User: The target is a toxin-antitoxin system toxin component from Actinomycetes.

Target sequence: MIVDMPEEFFDYLDRLEAKVTAGDVHSIKVLAHVVAALADLAALEVPPTEDTPGLKRVRQSRRYQVWRTAHPYDPGVAVRVICWFPPNSDTVVVTLLAADKARMGDVFYSSVGPRADAAIDRWISETEGGTSDD

Starting nanobody, numbered sequentially: QVQLVETGGGLVQAGGSLRLSCAASGNEFDISAMGWYRQAPGKQRELVAAIWNGQRAAYADSVQGRFTISRDNAKNAVYLQMNSLTPEDTAVYFCNAFSTSRRPHEYDFIYWGQGTQVTVSS

Co-folded model of the target and the binder:
Amino acid sequence: MIVDMPEEFFDYLDRLEAKVTAGDVHSIKVLAHVVAALADLAALEVPPTEDTPGLKRVRQSRRYQVWRTAHPYDPGVAVRVICWFPPNSDTVVVTLLAADKARMGDVFYSSVGPRADAAIDRWISETEGGTSDD
Amino acid sequence: QVQLVETGGGLVQAGGSLRLSCAASGNEFDISAMGWYRQAPGKQRELVAAIWNGQRAAYADSVQGRFTISRDNAKNAVYLQMNSLTPEDTAVYFCNAFSTSRRPHEYDFIYWGQGTQVTVSS
Repeated sequence: MIVDMPEEFFDYLDRLEAKVTAGDVHSIKVLAHVVAALADLAALEVPPTEDTPGLKRVRQSRRYQVWRTAHPYDPGVAVRVICWFPPNSDTVVVTLLAADKARMGDVFYSSVGPRADAAIDRWISETEGGTSDD
Repeated sequence: QVQLVETGGGLVQAGGSLRLSCAASGNEFDISAMGWYRQAPGKQRELVAAIWNGQRAAYADSVQGRFTISRDNAKNAVYLQMNSLTPEDTAVYFCNAFSTSRRPHEYDFIYWGQGTQVTVSS
């Protein structure tokens, strides 16, 4: 599948890479796991119809049904990518990243639905408002 | 579009060594990161090692000290020297590439190779 994201998420990746270039060891591991998660999404042939060991529905979804990556973590490194599968599309949209162990708990998931919905609305605006119908 | 070609996999006895190679072909851009990942039967894909343009490297704890990642920026190629191999290192090894010169909405910016089998026998 084609991996895409709102521009704000790409800006986050740029900042993370800047920390990696500066030699921050934690950021090096975080970025490697982010790249692996995005690459696993890109390797999908079709959108999921049910939970898999690597990709699970988010029960806290609201307007849009979103999914989370579920893959092994190193001690002290926790990465989860929240994504959406637009209907009738070969694109997967990355909406949120959780890369802080302290932020992976109940507080994160209580807000994930509204935050994912907002990121999806921004992505739709960026791809429809700035692009012709081609 | 970037194509990744992996070589160097095969069968080796425990305690042996292998060197994996991965070259990115294509004319489109700078690659900011390349890496090796592996998937054993019935397991999820895991990070082995990654390297960035600045020669910053990260390793999984299970391979630290035994494996060395290196990069030839002029060739957009990445190498994995694997020493002191054990049967637990048996997996399909995948190369990937990540480019920060890409803009969202236009191109794929993450690329996988097809993988190369590494089998370590006792």

Expert: All structures and binding outcomes here are computed predictions, and none has been measured.

User: Should I expect F29S with D108G to leave binding intact, or change it?

Expert: Predicted binding stays intact. The binder's position 29, in CDR1, has no steady contact as Phe or Ser, and shrinking Asp108 in CDR3 removes only a faint touch on the target's Ile2. The starting design remains the parent sequence.

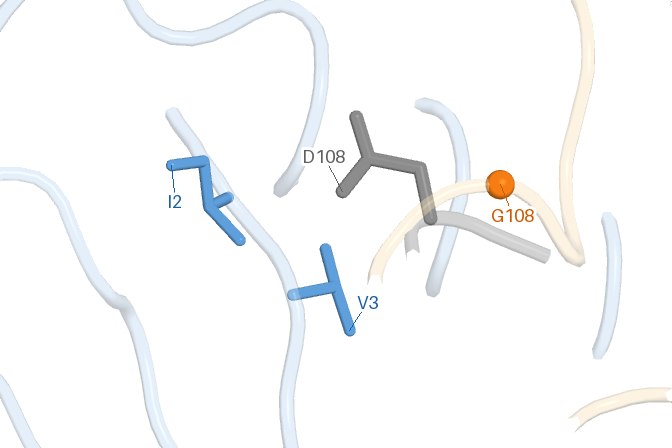
D108G near the target's Ile2 and Val3, with the old side chain gray, the new one orange and target residues blue. In every panel, a dashed line is a polar contact in that particular model; the discussion ignores those that don't recur across predictions.

User: Does the candidate with H105G and I110V retain, exceed or fall short of the parent sequence's binding?

Expert: It is predicted to exceed it. In CDR3, Gly105 gives up histidine's hydrogen bonds to the target's Asp4 and Glu126, while Val110 keeps isoleucine's packing against the target's Leu38 and Ala39. The pose shifts, bringing the binder's Tyr37, Leu47 and Trp52 against the target's Ala32, Lys29 and Glu17, respectively, though other contacts go. Smaller side chains may let the binder settle differently. Both substitutions are kept.

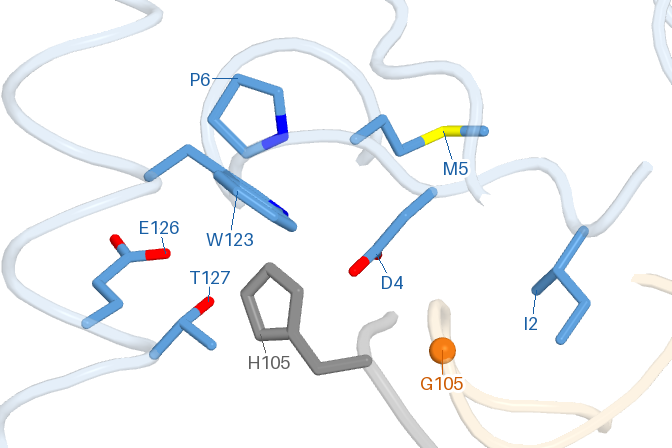
H105G beside the target's Asp4, Glu126 and Thr127.

User: Which way, if any, does binding move with A33F, R103G and D108G?

Expert: Upward, by prediction. In CDR1, Ala33 had no steady contact, whereas Phe33 lies against Leu31, Ala32 and Val35, a hydrophobic patch on a target helix. The two new CDR3 glycines make little or no contact. Covering that patch is a plausible cause, though the substitutions arrive together. All three carry forward.

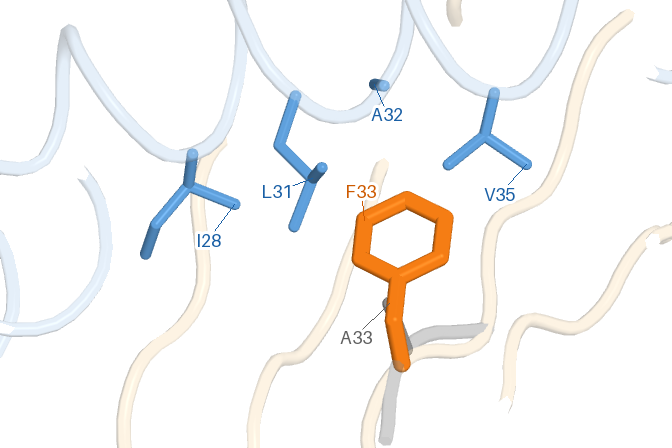
A33F facing the target's Leu31, Ala32 and Val35.

User: Would R56K, N96Y and V110I change binding?

Expert: Yes, the prediction is much worse. In CDR2, Lys56 meets the target's Ile28 where arginine met Val20. In CDR3, Tyr96 presses on the target's Val35, which asparagine only grazed, and Ile110 loses valine's contact with it. The binder's Asp61 also ends up near the target's Asp74, a like charge. Crowding and repulsion may both contribute. The candidate is dropped.

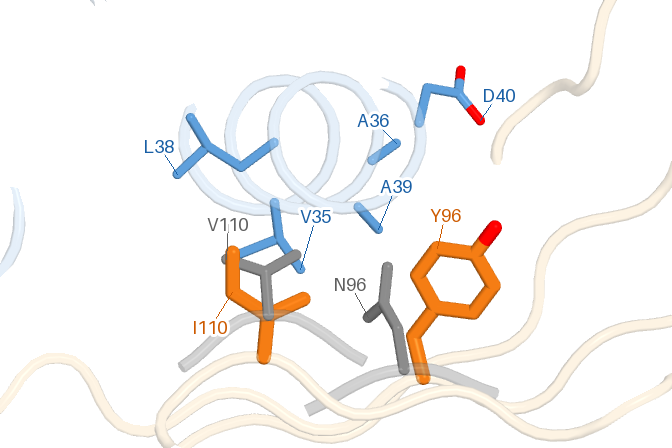
V110I and N96Y along the target's Val35, Leu38 and Ala39.

User: How does the candidate with E28I and Y107R compare with the parent sequence?

Expert: It retains about the same predicted binding. The binder's residue 28 stays off the interface. In CDR3, Arg107 trades tyrosine's light touch on the target's Phe10 for packing against Ile2 and Asp4, with no evident benefit. Neither substitution is kept.

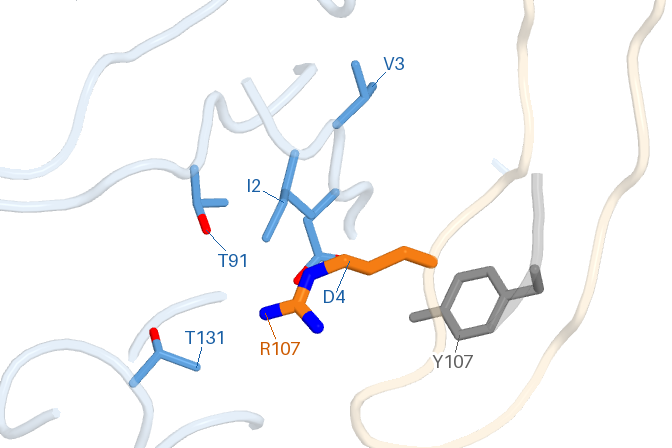
Y107R near the target's Ile2 and Asp4, with the old binder laid onto the new pose.

User: Is there any direction of change with F33Y and Y107R?

Expert: None is predicted. The binder's Tyr33 covers the target's Leu31, Ala32 and Val35 just as phenylalanine did, suggesting that either ring suits the patch. Arg107 has no steady contact this time. The parent sequence stands.

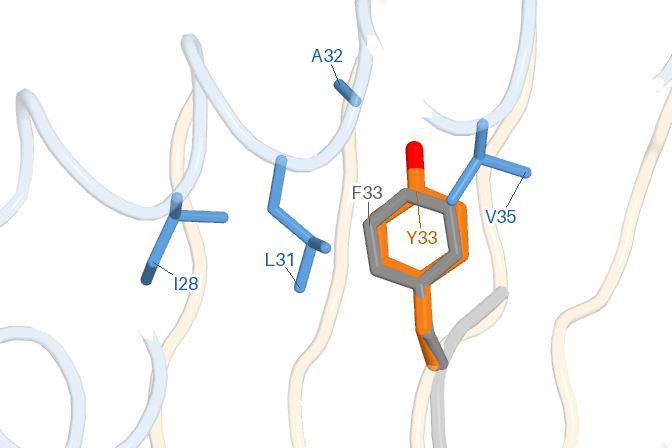
F33Y against the target's Leu31, Ala32 and Val35.

User: Should I expect R102F with Y107D to alter binding?

Expert: No, modelled binding holds. In CDR3, Phe102 loses arginine's salt bridge to the target's Glu7 and its packing on Phe10, and Asp107 only brushes the target's Ile2. The binder's Pro104 moves against Phe10, perhaps compensating. The salt bridge looks dispensable, but the candidate is not adopted.

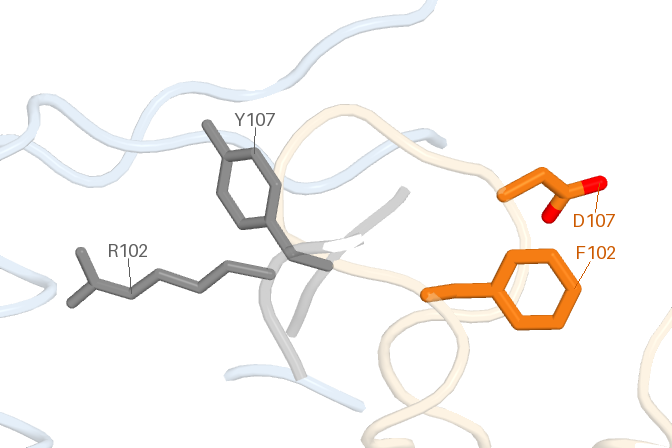
R102F and Y107D, with the old binder laid onto the new pose and no target residue close enough to draw.

User: Do S101P and Y107E retain, exceed or fall short of the parent sequence's binding?

Expert: They are predicted to exceed it. In CDR3, Ser101 had no steady contact, but Pro101 nestles against the target's Met5 and Phe10, while Glu107 rests on its Ile2. The binder's Trp52 and Thr100 gain hydrogen bonds to the target's Thr21 and Glu17, and Asn53 loses its bond to Glu17. Proline offers a nonpolar ring and may stiffen the loop, though its share is not isolated. Both substitutions join the parent sequence.

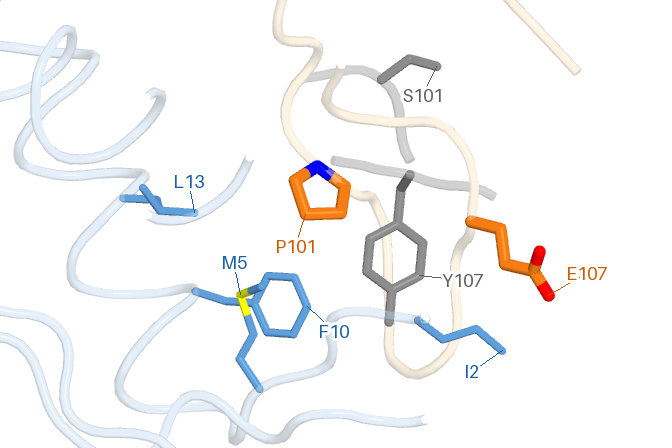
S101P and Y107E by the target's Ile2, Met5 and Phe10, with the old binder laid onto the new pose.

User: Which way, if any, do N96M and G105A move binding?

Expert: Sharply downward, in the model. The binder's Met96 packs against the target's Val35, which asparagine hardly reached. Ala105 loses the backbone hydrogen bond that Gly105 now makes to the target's Asp4, and bonds to the target's Thr21 vanish too. Position 96 may lack room, or the loop may need glycine's flexibility. Neither is kept.

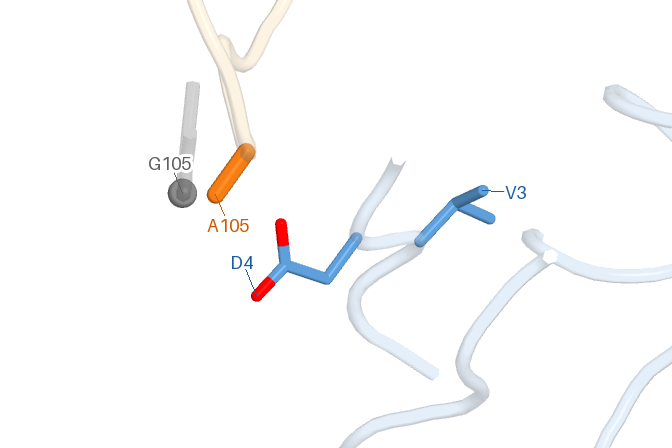
G105A beside the target's Val3 and Asp4.

User: Would F33V, A58I and Y59E leave binding intact?

Expert: No, predicted binding becomes far weaker. The binder's Val33 reaches only Leu31 of the target patch, leaving Ala32 and Val35. In CDR2, Ile58 keeps alanine's contacts with the target's Ile28 and Lys29, but Glu59 loses tyrosine's backbone hydrogen bond to Lys29. Framework packing on this helix also slips. Losing the ring is a likely contributor, and the candidate is discarded.

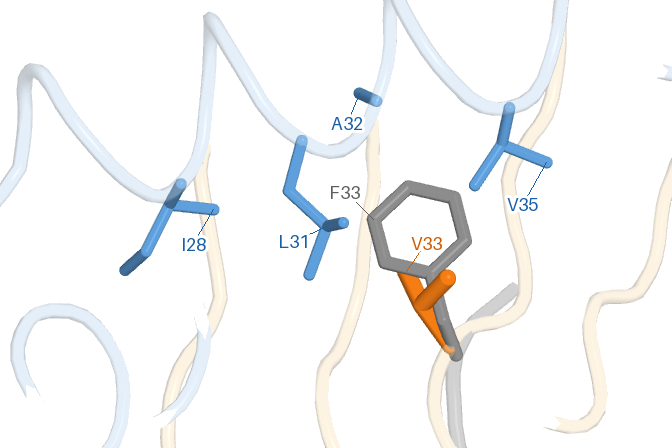
F33V facing the target's Leu31, Ala32 and Val35.

User: Where does the candidate with A50P, F98L and P104I stand against the parent sequence?

Expert: About level in predicted binding. In CDR2, Pro50 firms up alanine's slight contact with the target's Ile28 and Ala32. In CDR3, Leu98 keeps phenylalanine's contact with the target's Val35 and adds Glu17, while Ile104 reaches its Phe10, Trp123, Glu126 and Thr127. Lost hydrogen bonds from the binder's Tyr59 and Thr100 may offset the extra packing. The parent sequence stays.

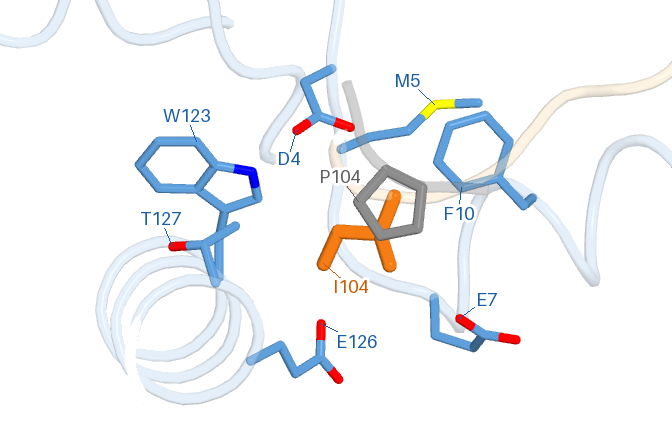
P104I among the target's Phe10, Trp123, Glu126 and Thr127.

User: What direction of change, if any, follows E107G and F109Y?

Expert: Downward: computed binding deteriorates. In CDR3, Gly107 leaves the target's Ile2, and Tyr109 loses phenylalanine's packing against the target's Val3 and Met5. Hydrogen bonds to the target's Thr21 and Glu17 also go. Since position 107 has accepted varied residues, I suspect the added hydroxyl suits this nonpolar spot poorly, though glycine could also loosen the loop. Neither carries forward.

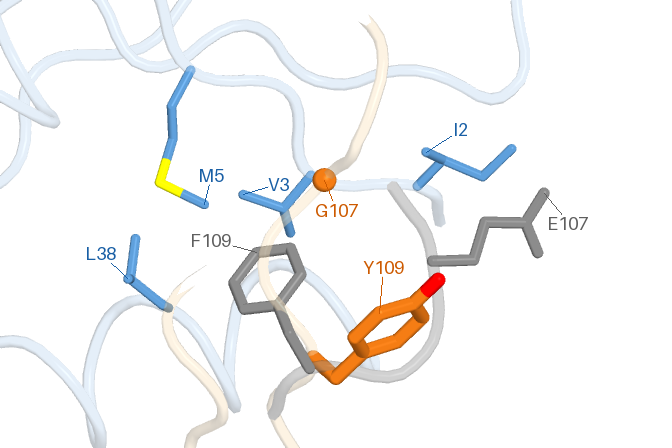
F109Y and E107G near the target's Ile2, Val3 and Met5.

User: Should I expect F33R with R56I to change binding?

Expert: Yes, the prediction is far worse, and the complex is too uncertain to assign new contacts. The binder's Arg33 would bring a charge to the hydrophobic patch that phenylalanine covered. Its Ile56 cannot make arginine's side-chain hydrogen bond to the backbone of the target's Thr21. Either could matter, and both are dropped.

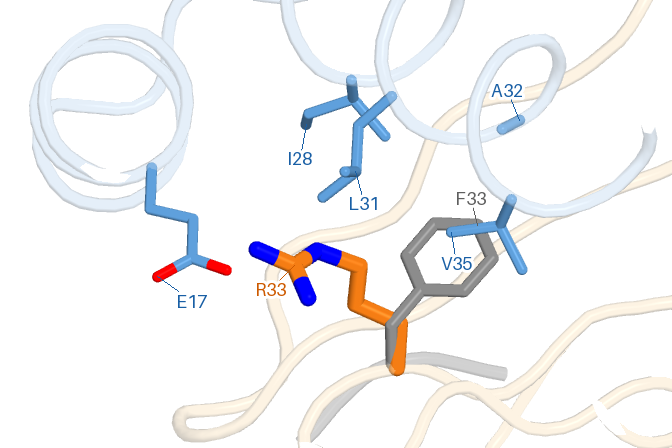
F33R near the target's Leu31, Ala32 and Val35, with the variant laid onto the earlier design's pose.

User: Does the candidate with F98N, G103D and F109H retain the parent sequence's binding?

Expert: It is predicted to fall far short, with no reliable docking arrangement. The binder's Phe98 covered the target's Val35, Phe109 its Val3 and Met5, and Gly103 skimmed its Phe10. More polar replacements presumably match these oily surfaces poorly. The parent sequence is unchanged.

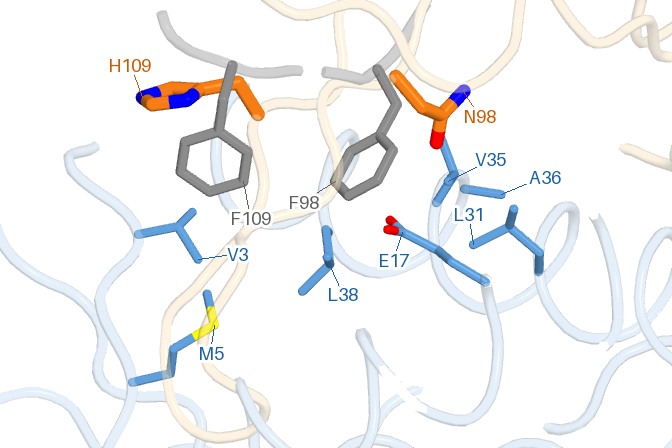
F98N and F109H near the target's Val3, Met5 and Val35, with the variant laid onto the earlier design's pose.

User: Which way, if any, does binding go with E107P, F109D and V110D?

Expert: Steeply downward by prediction, and the binder's placement is uncertain. Its new aspartates replace side chains that lay against the target's Val3, Met5, Leu38 and Ala39, where burying charge would probably be costly. Pro107 replaces the glutamate that met the target's Ile2 and could also bend the loop. None is kept.

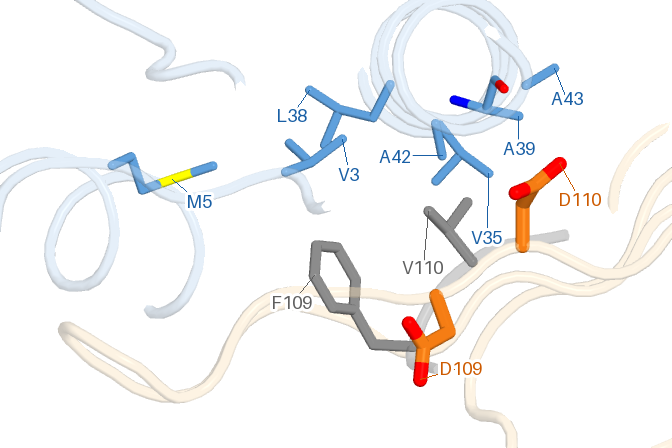
V110D and F109D by the target's Val3, Met5, Leu38 and Ala39.

User: Which design is best overall, and what does this target want from a binder?

Expert: The best carries A33F, S101P, R103G, H105G, Y107E, D108G and I110V. It is predicted to bind far better than the start, with a confidently modelled interface.

Final sequence: QVQLVETGGGLVQAGGSLRLSCAASGNEFDISFMGWYRQAPGKQRELVAAIWNGQRAAYADSVQGRFTISRDNAKNAVYLQMNSLTPEDTAVYFCNAFSTPRGPGEEGFVYWGQGTQVTVSS

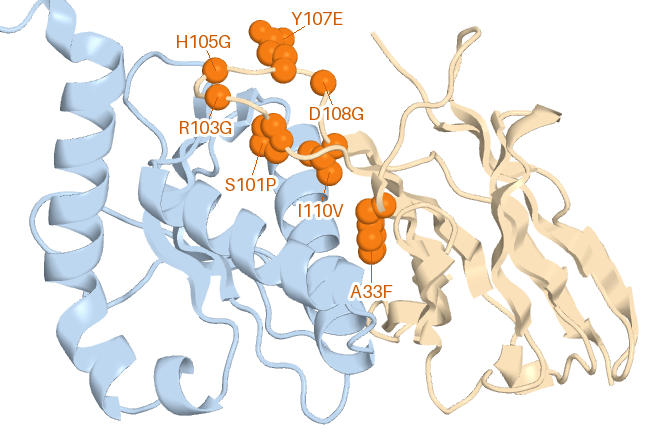
The final complex, with the target pale blue, the binder pale orange and side chains that differ from the start as orange spheres.

The predictions favor nonpolar cover for two target surfaces. Along the helix from Ile28 to Ala39, that means an aromatic ring at binder position 33, Phe or Leu at 98 and Val at 110, supported by the binder's Tyr37, Leu47, Trp52 and Trp112. Around the target's Val3, Met5 and Phe10, it means the binder's Pro101 and Phe109.

Polar links complete the modelled interface: the binder's Trp52 and Arg56 to the target's Thr21, Thr100 to Glu17, the Tyr59 backbone to Lys29, the Gly105 backbone to Asp4, and Arg45 and Trp112 to Asp40. Binder positions 28, 29, 102, 104 and 107 appear more forgiving.

The predictions disfavor candidates with a small or charged residue at binder position 33, added bulk at 96, or more polar side chains at 98, 109 and 110. Because every candidate combines substitutions, these preferences for individual positions remain inferences.